Editing a nanobody against a Bacteroidales ABM domain-containing protein

The starting design was a 117-residue nanobody that sat across helices and strands of an ABM domain-containing protein from Bacteroidales.

Target: MIRLNVFVRVNETNREKAIEAAKELTACSLKEEGCIAYDTFESSTRRDVFMICETWQNAEVLAAHEKTAHFAQYVGIIQELAEMKLEKFEF

Starting nanobody: QLQLVESGGGLVQAGGSMRLSCAASGFAGYYIMGWHRQAPGKQRELVAKIGALTTYYDDSVKGRFTISRDNTKNTVYLQMNSLKVEDTAVYYCAATLRGWEGDEYYWGQGTQVTVSS

Numbering is sequential along each chain, not by an antibody scheme. In CDR1, Phe27 rested on target Glu66 and Lys88, and Tyr30 on target Phe71, Val75, Met84 and Leu86. In CDR3, Arg98 paired its backbone with that of target Met84, while Trp100 covered target Phe7, Arg9, Val49 and Glu83 through Lys85. All structures and binding changes were computed, and none was checked by measurement.

1. Thr54 to Ser, Arg98 to Lys and Trp100 to Phe were together predicted to be helpful, and this variant became the parent, the design on which further edits were built. Ser54 hydrogen-bonded to target Glu80 through backbone and side chain, where threonine had only grazed it. Lys98 preserved arginine's contacts, and Phe100 covered much the same strand surface, exchanging target Val49 for Val8. The new hydrogen bonds may explain the gain, but no edit was tested alone.

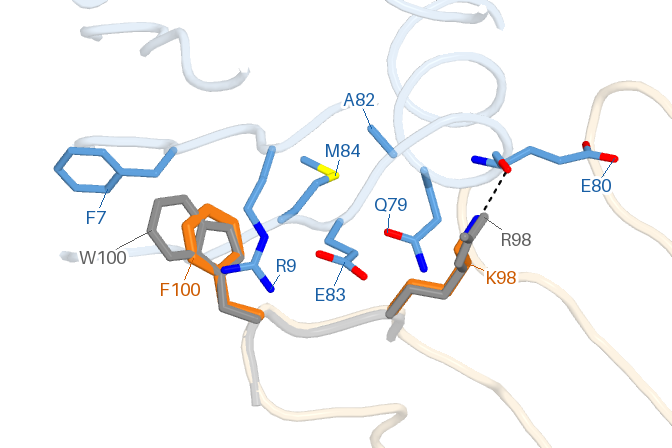
Trp100 to Phe and Arg98 to Lys, with old side chains gray, new ones orange, and target residues including Phe7, Arg9, Glu80 and Met84 blue. Here and below, any dashes link polar atoms that lie close in one sampled model; only those that persist from model to model count as bonds in the text.

2. Gly29 to His, Ser54 to Met and Phe100 to Tyr were predicted to be strongly harmful. His29 settled against target Ala72, and Tyr100 kept phenylalanine's contacts. Methionine, lacking a hydroxyl, lost the side-chain hydrogen bond to target Glu80. That was a plausible cost, although tyrosine's added hydroxyl may also have suited the strand surface poorly.

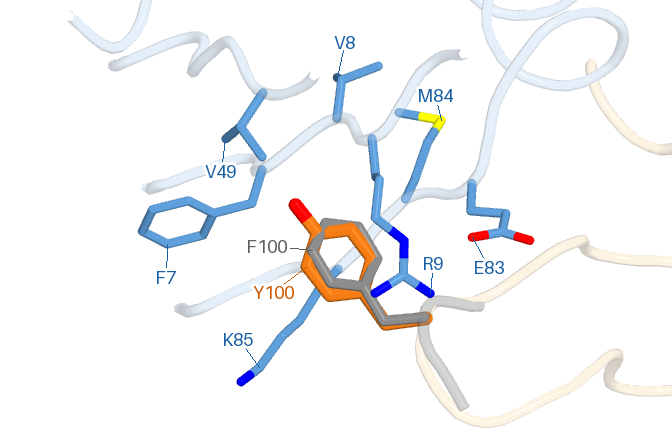
Phe100 to Tyr, beside target Phe7, Arg9, Val49 and Met84.

3. Leu53 to Ile, Leu97 to Arg and Gly99 to Thr were predicted to be helpful and were carried forward. Ile53 lay against target Ile77, Glu80 and Leu81, as leucine had, and Thr99 remained peripheral. The longer Arg97 leaned on target Gln79, which leucine had scarcely reached. Binder Ile32 also gained contact with target Glu80, while binder Lys98 added a backbone hydrogen bond to target Gln79 and contact with Ala82, suggesting that the loops had seated more closely.

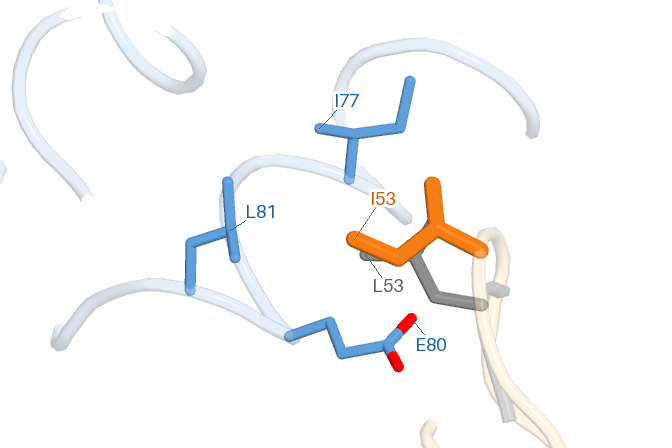
Leu53 to Ile, with target Ile77, Glu80 and Leu81.

4. The combination of Phe27 to Leu, Tyr30 to Leu and Thr99 to Asp was predicted to be very harmful. Position 27 shifted from target Lys67 and Ala72 to Glu66, while Leu30 retained tyrosine's partners. Binder Lys98, though unedited, lost its hydrogen bonds to target Gln79 and Glu80. Placing aspartate near the acidic target Glu83 may have disturbed CDR3, though the loss of aromatic bulk from CDR1 could also have mattered.

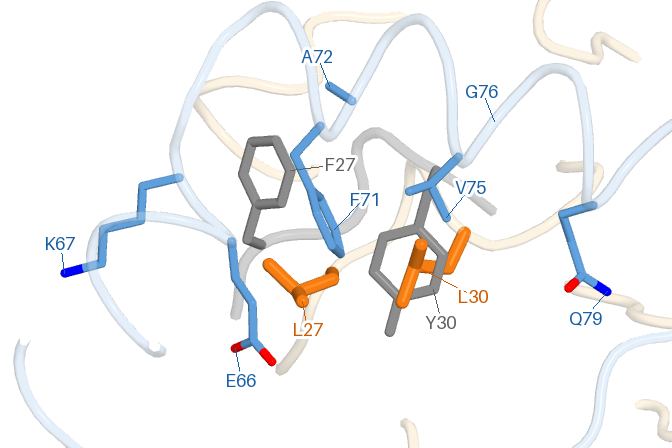
Tyr30 to Leu and Phe27 to Leu, near target Glu66, Lys67, Phe71 and Val75.

5. Tyr30 to Leu, Ile53 to Val and Phe100 to Tyr were predicted to be severely harmful. In the parent, Tyr30 and Ile53 engaged the target's helices and Phe100 its strands. The variant could not be placed reliably on the target, so there were no new contacts to interpret.

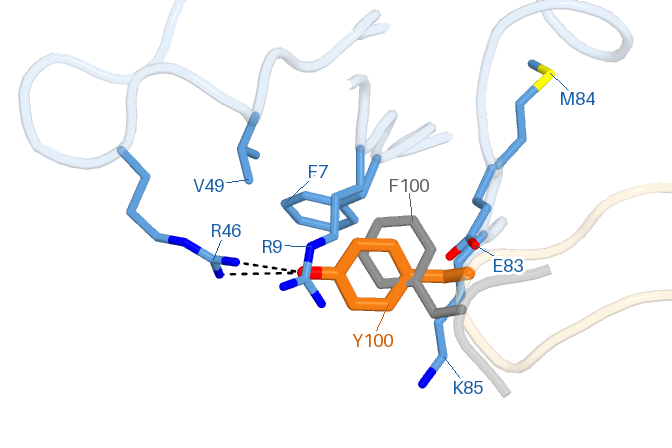
Phe100 to Tyr, with target Phe7, Arg9, Arg46 and Met84.

6. A variant carrying Lys98 to Tyr, Thr99 to Lys and Phe100 to Lys was predicted to be highly harmful. The nanobody adopted a different orientation, with Tyr98 against target Lys17 and Leu81 and the new lysines hardly engaged. Both the backbone pairing with target Met84 and the aromatic cover over the strands disappeared, suggesting that this stretch of CDR3 had set the original position.

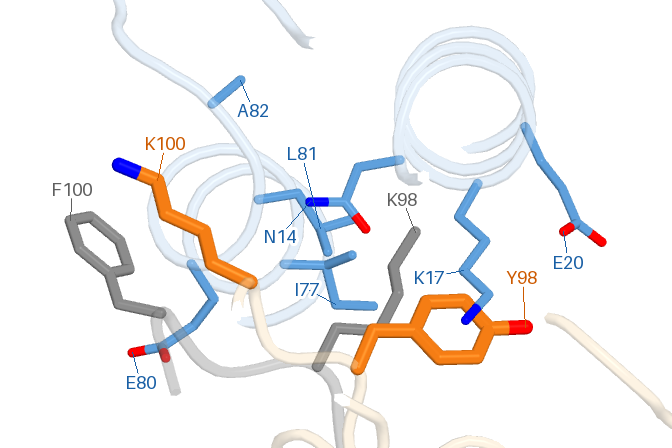
Lys98 to Tyr and Phe100 to Lys, with the old binder laid onto the new pose near target Asn14, Lys17, Glu80 and Leu81.

7. On its own, Ile32 to Tyr was predicted to be harmful. Isoleucine had rested on target Glu80; tyrosine also reached Gln79 and hydrogen-bonded to the Glu80 backbone. However, binder Lys98 lost its backbone bond to target Gln79 and its contact with Ala82. The larger ring apparently gained its contacts at a neighbour's expense.

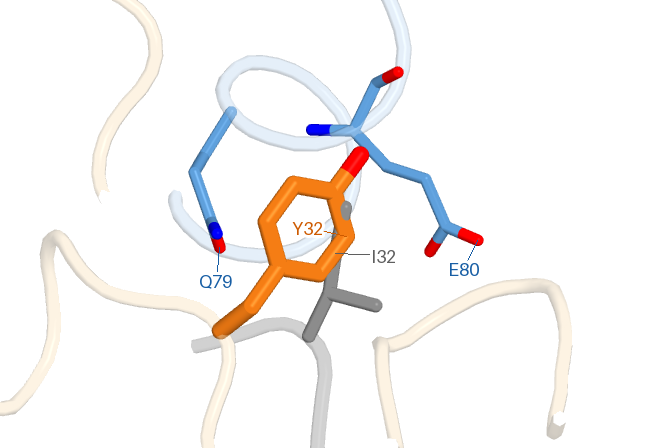
Ile32 to Tyr, beside target Gln79 and Glu80.

8. Gly29 to Asn, Ile53 to Val and Phe100 to Leu were predicted to be strongly harmful. The shorter Val53 no longer reached target Leu81, and Leu100 lost target Phe7, Val8 and Met84, along with the backbone hydrogen bond to Arg9. Asn29 gained contact with target Ala72, and binder Glu101 formed a salt bridge with target Lys85, but these seemed a poor exchange for the lost hydrophobic packing.

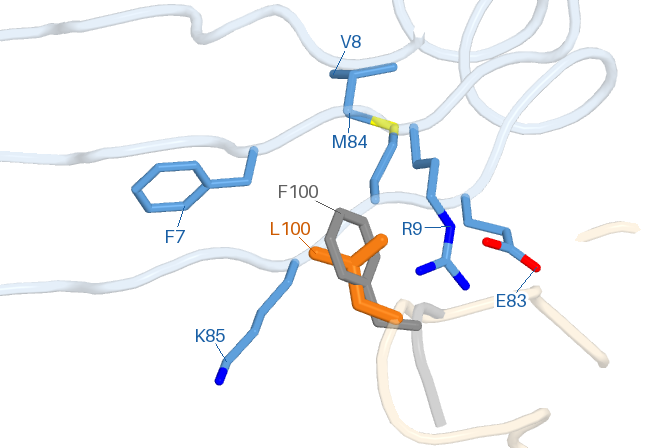
Phe100 to Leu, with target Phe7 through Arg9 and Glu83 through Lys85.

9. Together, Ala52 to Met, Lys98 to Leu and Thr99 to Ile were predicted to be very harmful, and no dependable arrangement emerged. Ala52 had fitted against target Gly76 and Ile77, where methionine may have been too large. Leucine also lacked the amino group that Lys98 had offered to the backbone of target Glu80.

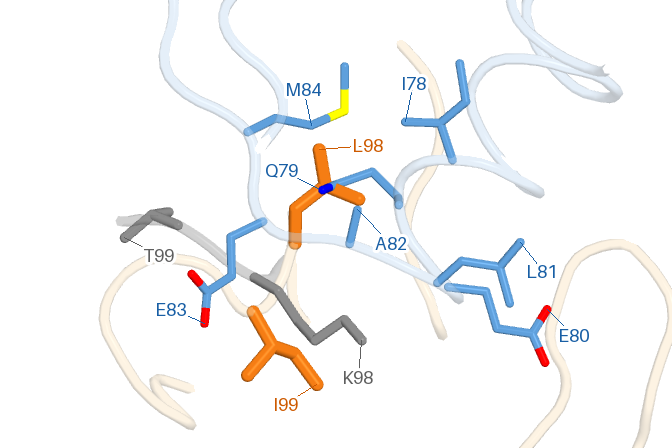
Lys98 to Leu and Thr99 to Ile, laid onto the parent's pose near target Gln79, Glu80, Glu83 and Met84.

10. Restoring starting residues through Ile53 to Leu, Ser54 to Thr and Lys98 to Arg was predicted to be harmful. Leu53 and Thr54 kept the parent's contacts, so threonine could bond to target Glu80 after all. Arg98 gained a salt bridge with target Glu83 but lost its packing and hydrogen bond at Glu80, hinting that lysine fitted this setting better.

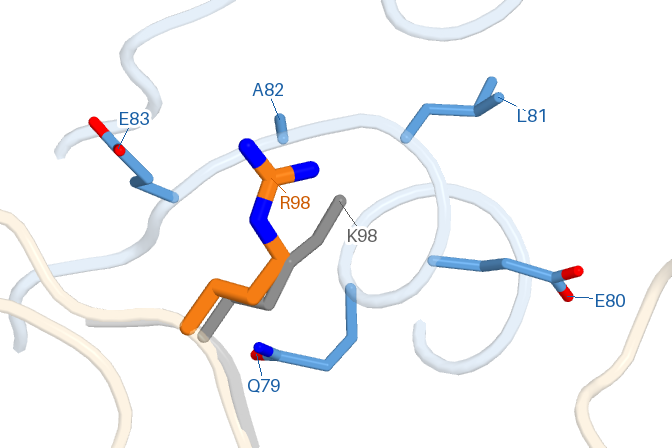
Lys98 to Arg, alongside target Gln79 through Glu83.

11. The single edit Tyr105 to Thr was predicted to be helpful and gave the new parent. Neither side chain made lasting contact with the target. Elsewhere, binder Tyr30 moved from target Phe71 to Ala72 and Gly76. An indirect effect on loop shape was possible, but the contacts did not explain the gain.

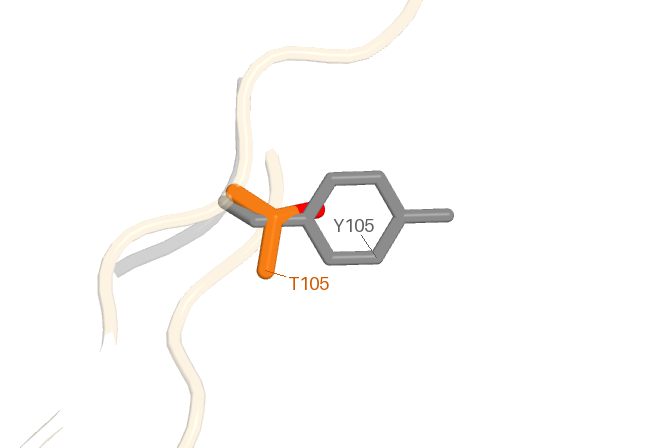
Tyr105 to Thr, with no target residue close enough to be drawn.

12. Tyr30 to Phe, Ile53 to Thr and Phe100 to Leu were predicted to be severely harmful, leaving the nanobody's position uncertain. Threonine brought a polar group to where isoleucine had met target Ile77 and Leu81, and leucine removed the flat ring from the strands. Weakening both patches at once was a plausible cause.

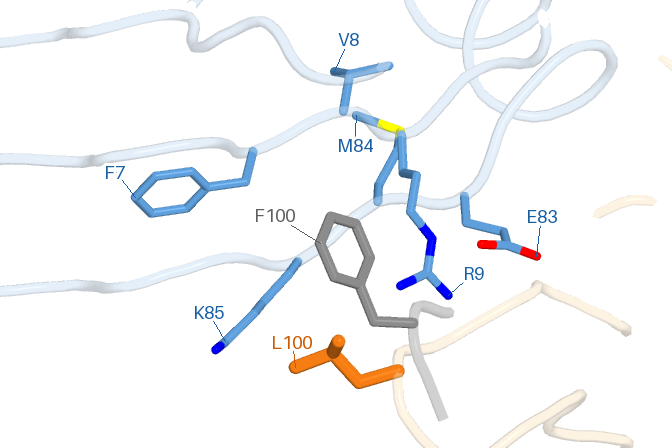
Phe100 to Leu, laid onto the parent's pose beside target Phe7, Arg9 and Met84.

13. In CDR2, Gly51 to Arg, Ala52 to Asp and Ile53 to Phe were predicted to be highly harmful. No trustworthy complex was obtained. The parent's loop had run close along the target helix, offering backbone hydrogen bonds to Glu80, and the added bulk and charge probably prevented that approach.

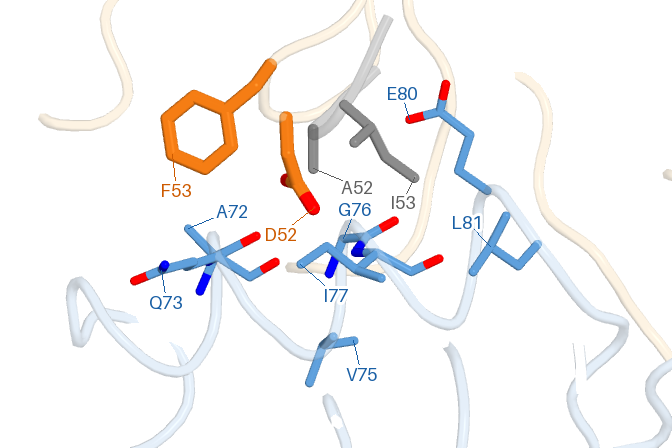
Ala52 to Asp and Ile53 to Phe, laid onto the parent's pose near target Gly76, Ile77, Glu80 and Leu81.

14. Gly51 to Asp alone was predicted to be strongly harmful, again with no reliable placement. Glycine had been just within reach of target Glu80. Aspartate may have repelled that carboxylate, or the loop may have needed glycine's small size and backbone freedom.

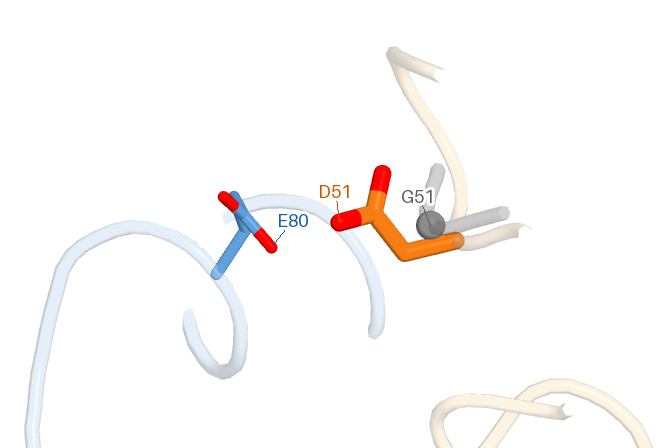
Gly51 to Asp, with target Glu80.

15. In CDR1, Gly29 to Val, Tyr30 to Ser and Ile32 to Lys were predicted to be very harmful. The small Ser30 touched target Val75 instead of spanning Ala72 and Gly76. Val29 met target Ala72, and Lys32 lay against target Glu80 without forming a salt bridge, while binder Lys98 lost its packing there. Both the missing ring and crowding from position 32 could have contributed.

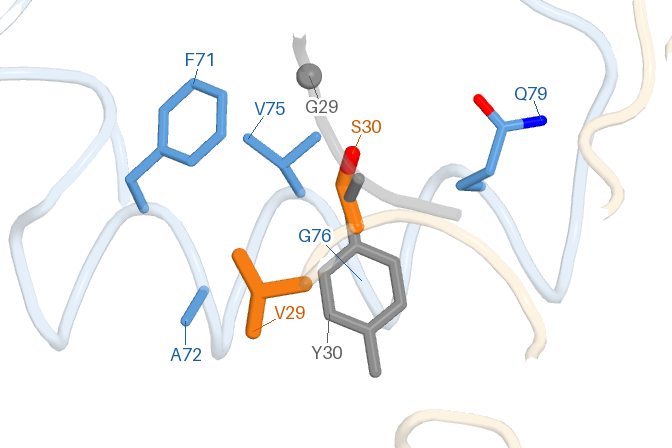
Tyr30 to Ser and Gly29 to Val, near target Phe71, Ala72, Val75 and Gly76.

16. Tyr30 to Lys, Ile53 to Asn and Ser54 to Tyr were predicted to be severely harmful, and the binding geometry was unresolved. Charged or polar groups replaced side chains that had covered nonpolar parts of the helices, and tyrosine was probably too long to reproduce serine's bond to target Glu80.

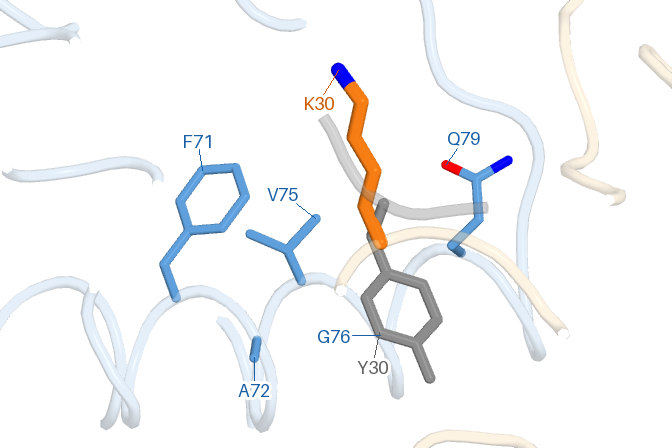
Tyr30 to Lys, with target Phe71, Ala72, Val75, Gly76 and Gln79.

The best design was variant 11, which carried Leu53 to Ile, Thr54 to Ser, Leu97 to Arg, Arg98 to Lys, Gly99 to Thr, Trp100 to Phe and Tyr105 to Thr. It was predicted to bind far better than the start, with moderate confidence in its modelled interface.

Final nanobody: QLQLVESGGGLVQAGGSMRLSCAASGFAGYYIMGWHRQAPGKQRELVAKIGAISTYYDDSVKGRFTISRDNTKNTVYLQMNSLKVEDTAVYYCAATRKTFEGDETYWGQGTQVTVSS

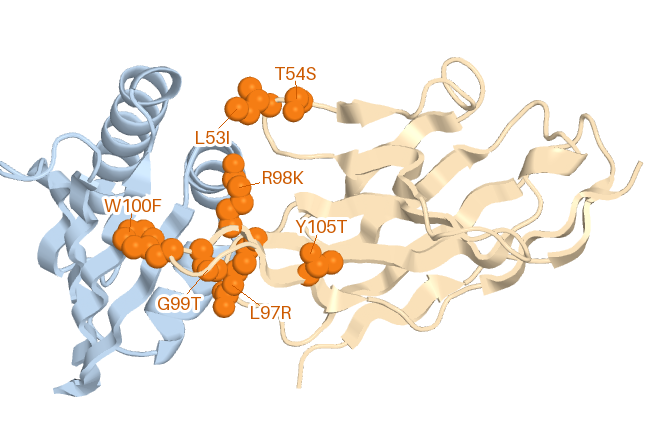
The final complex, with the target pale blue, the binder pale orange, and side chains that differ from the start as orange spheres.

The predictions favored a binder that surrounded target Glu80 with hydrogen bonds and packed against the surfaces on either side. In CDR2, that meant glycine at 51, a small alanine at 52, a branched hydrophobic side chain at 53 long enough to reach target Leu81, and a small hydroxyl-bearing residue at 54. In CDR3, they favored Lys98 linking the target backbone at Gln79, Glu80 and Met84, and Phe100 lying over the strands. Binder Tyr30 covered the helical surface, and threonine was preferred to tyrosine at 105, away from the interface.

The predictions disfavored aspartate at binder position 51 and a bulky ring at 32. Less certainly, because those edits came in groups, they also disfavored enlarging CDR2 side chains, shortening or adding polarity at 53, and replacing Tyr30, Lys98 or Phe100. New salt bridges did not make up for disturbing these central contacts.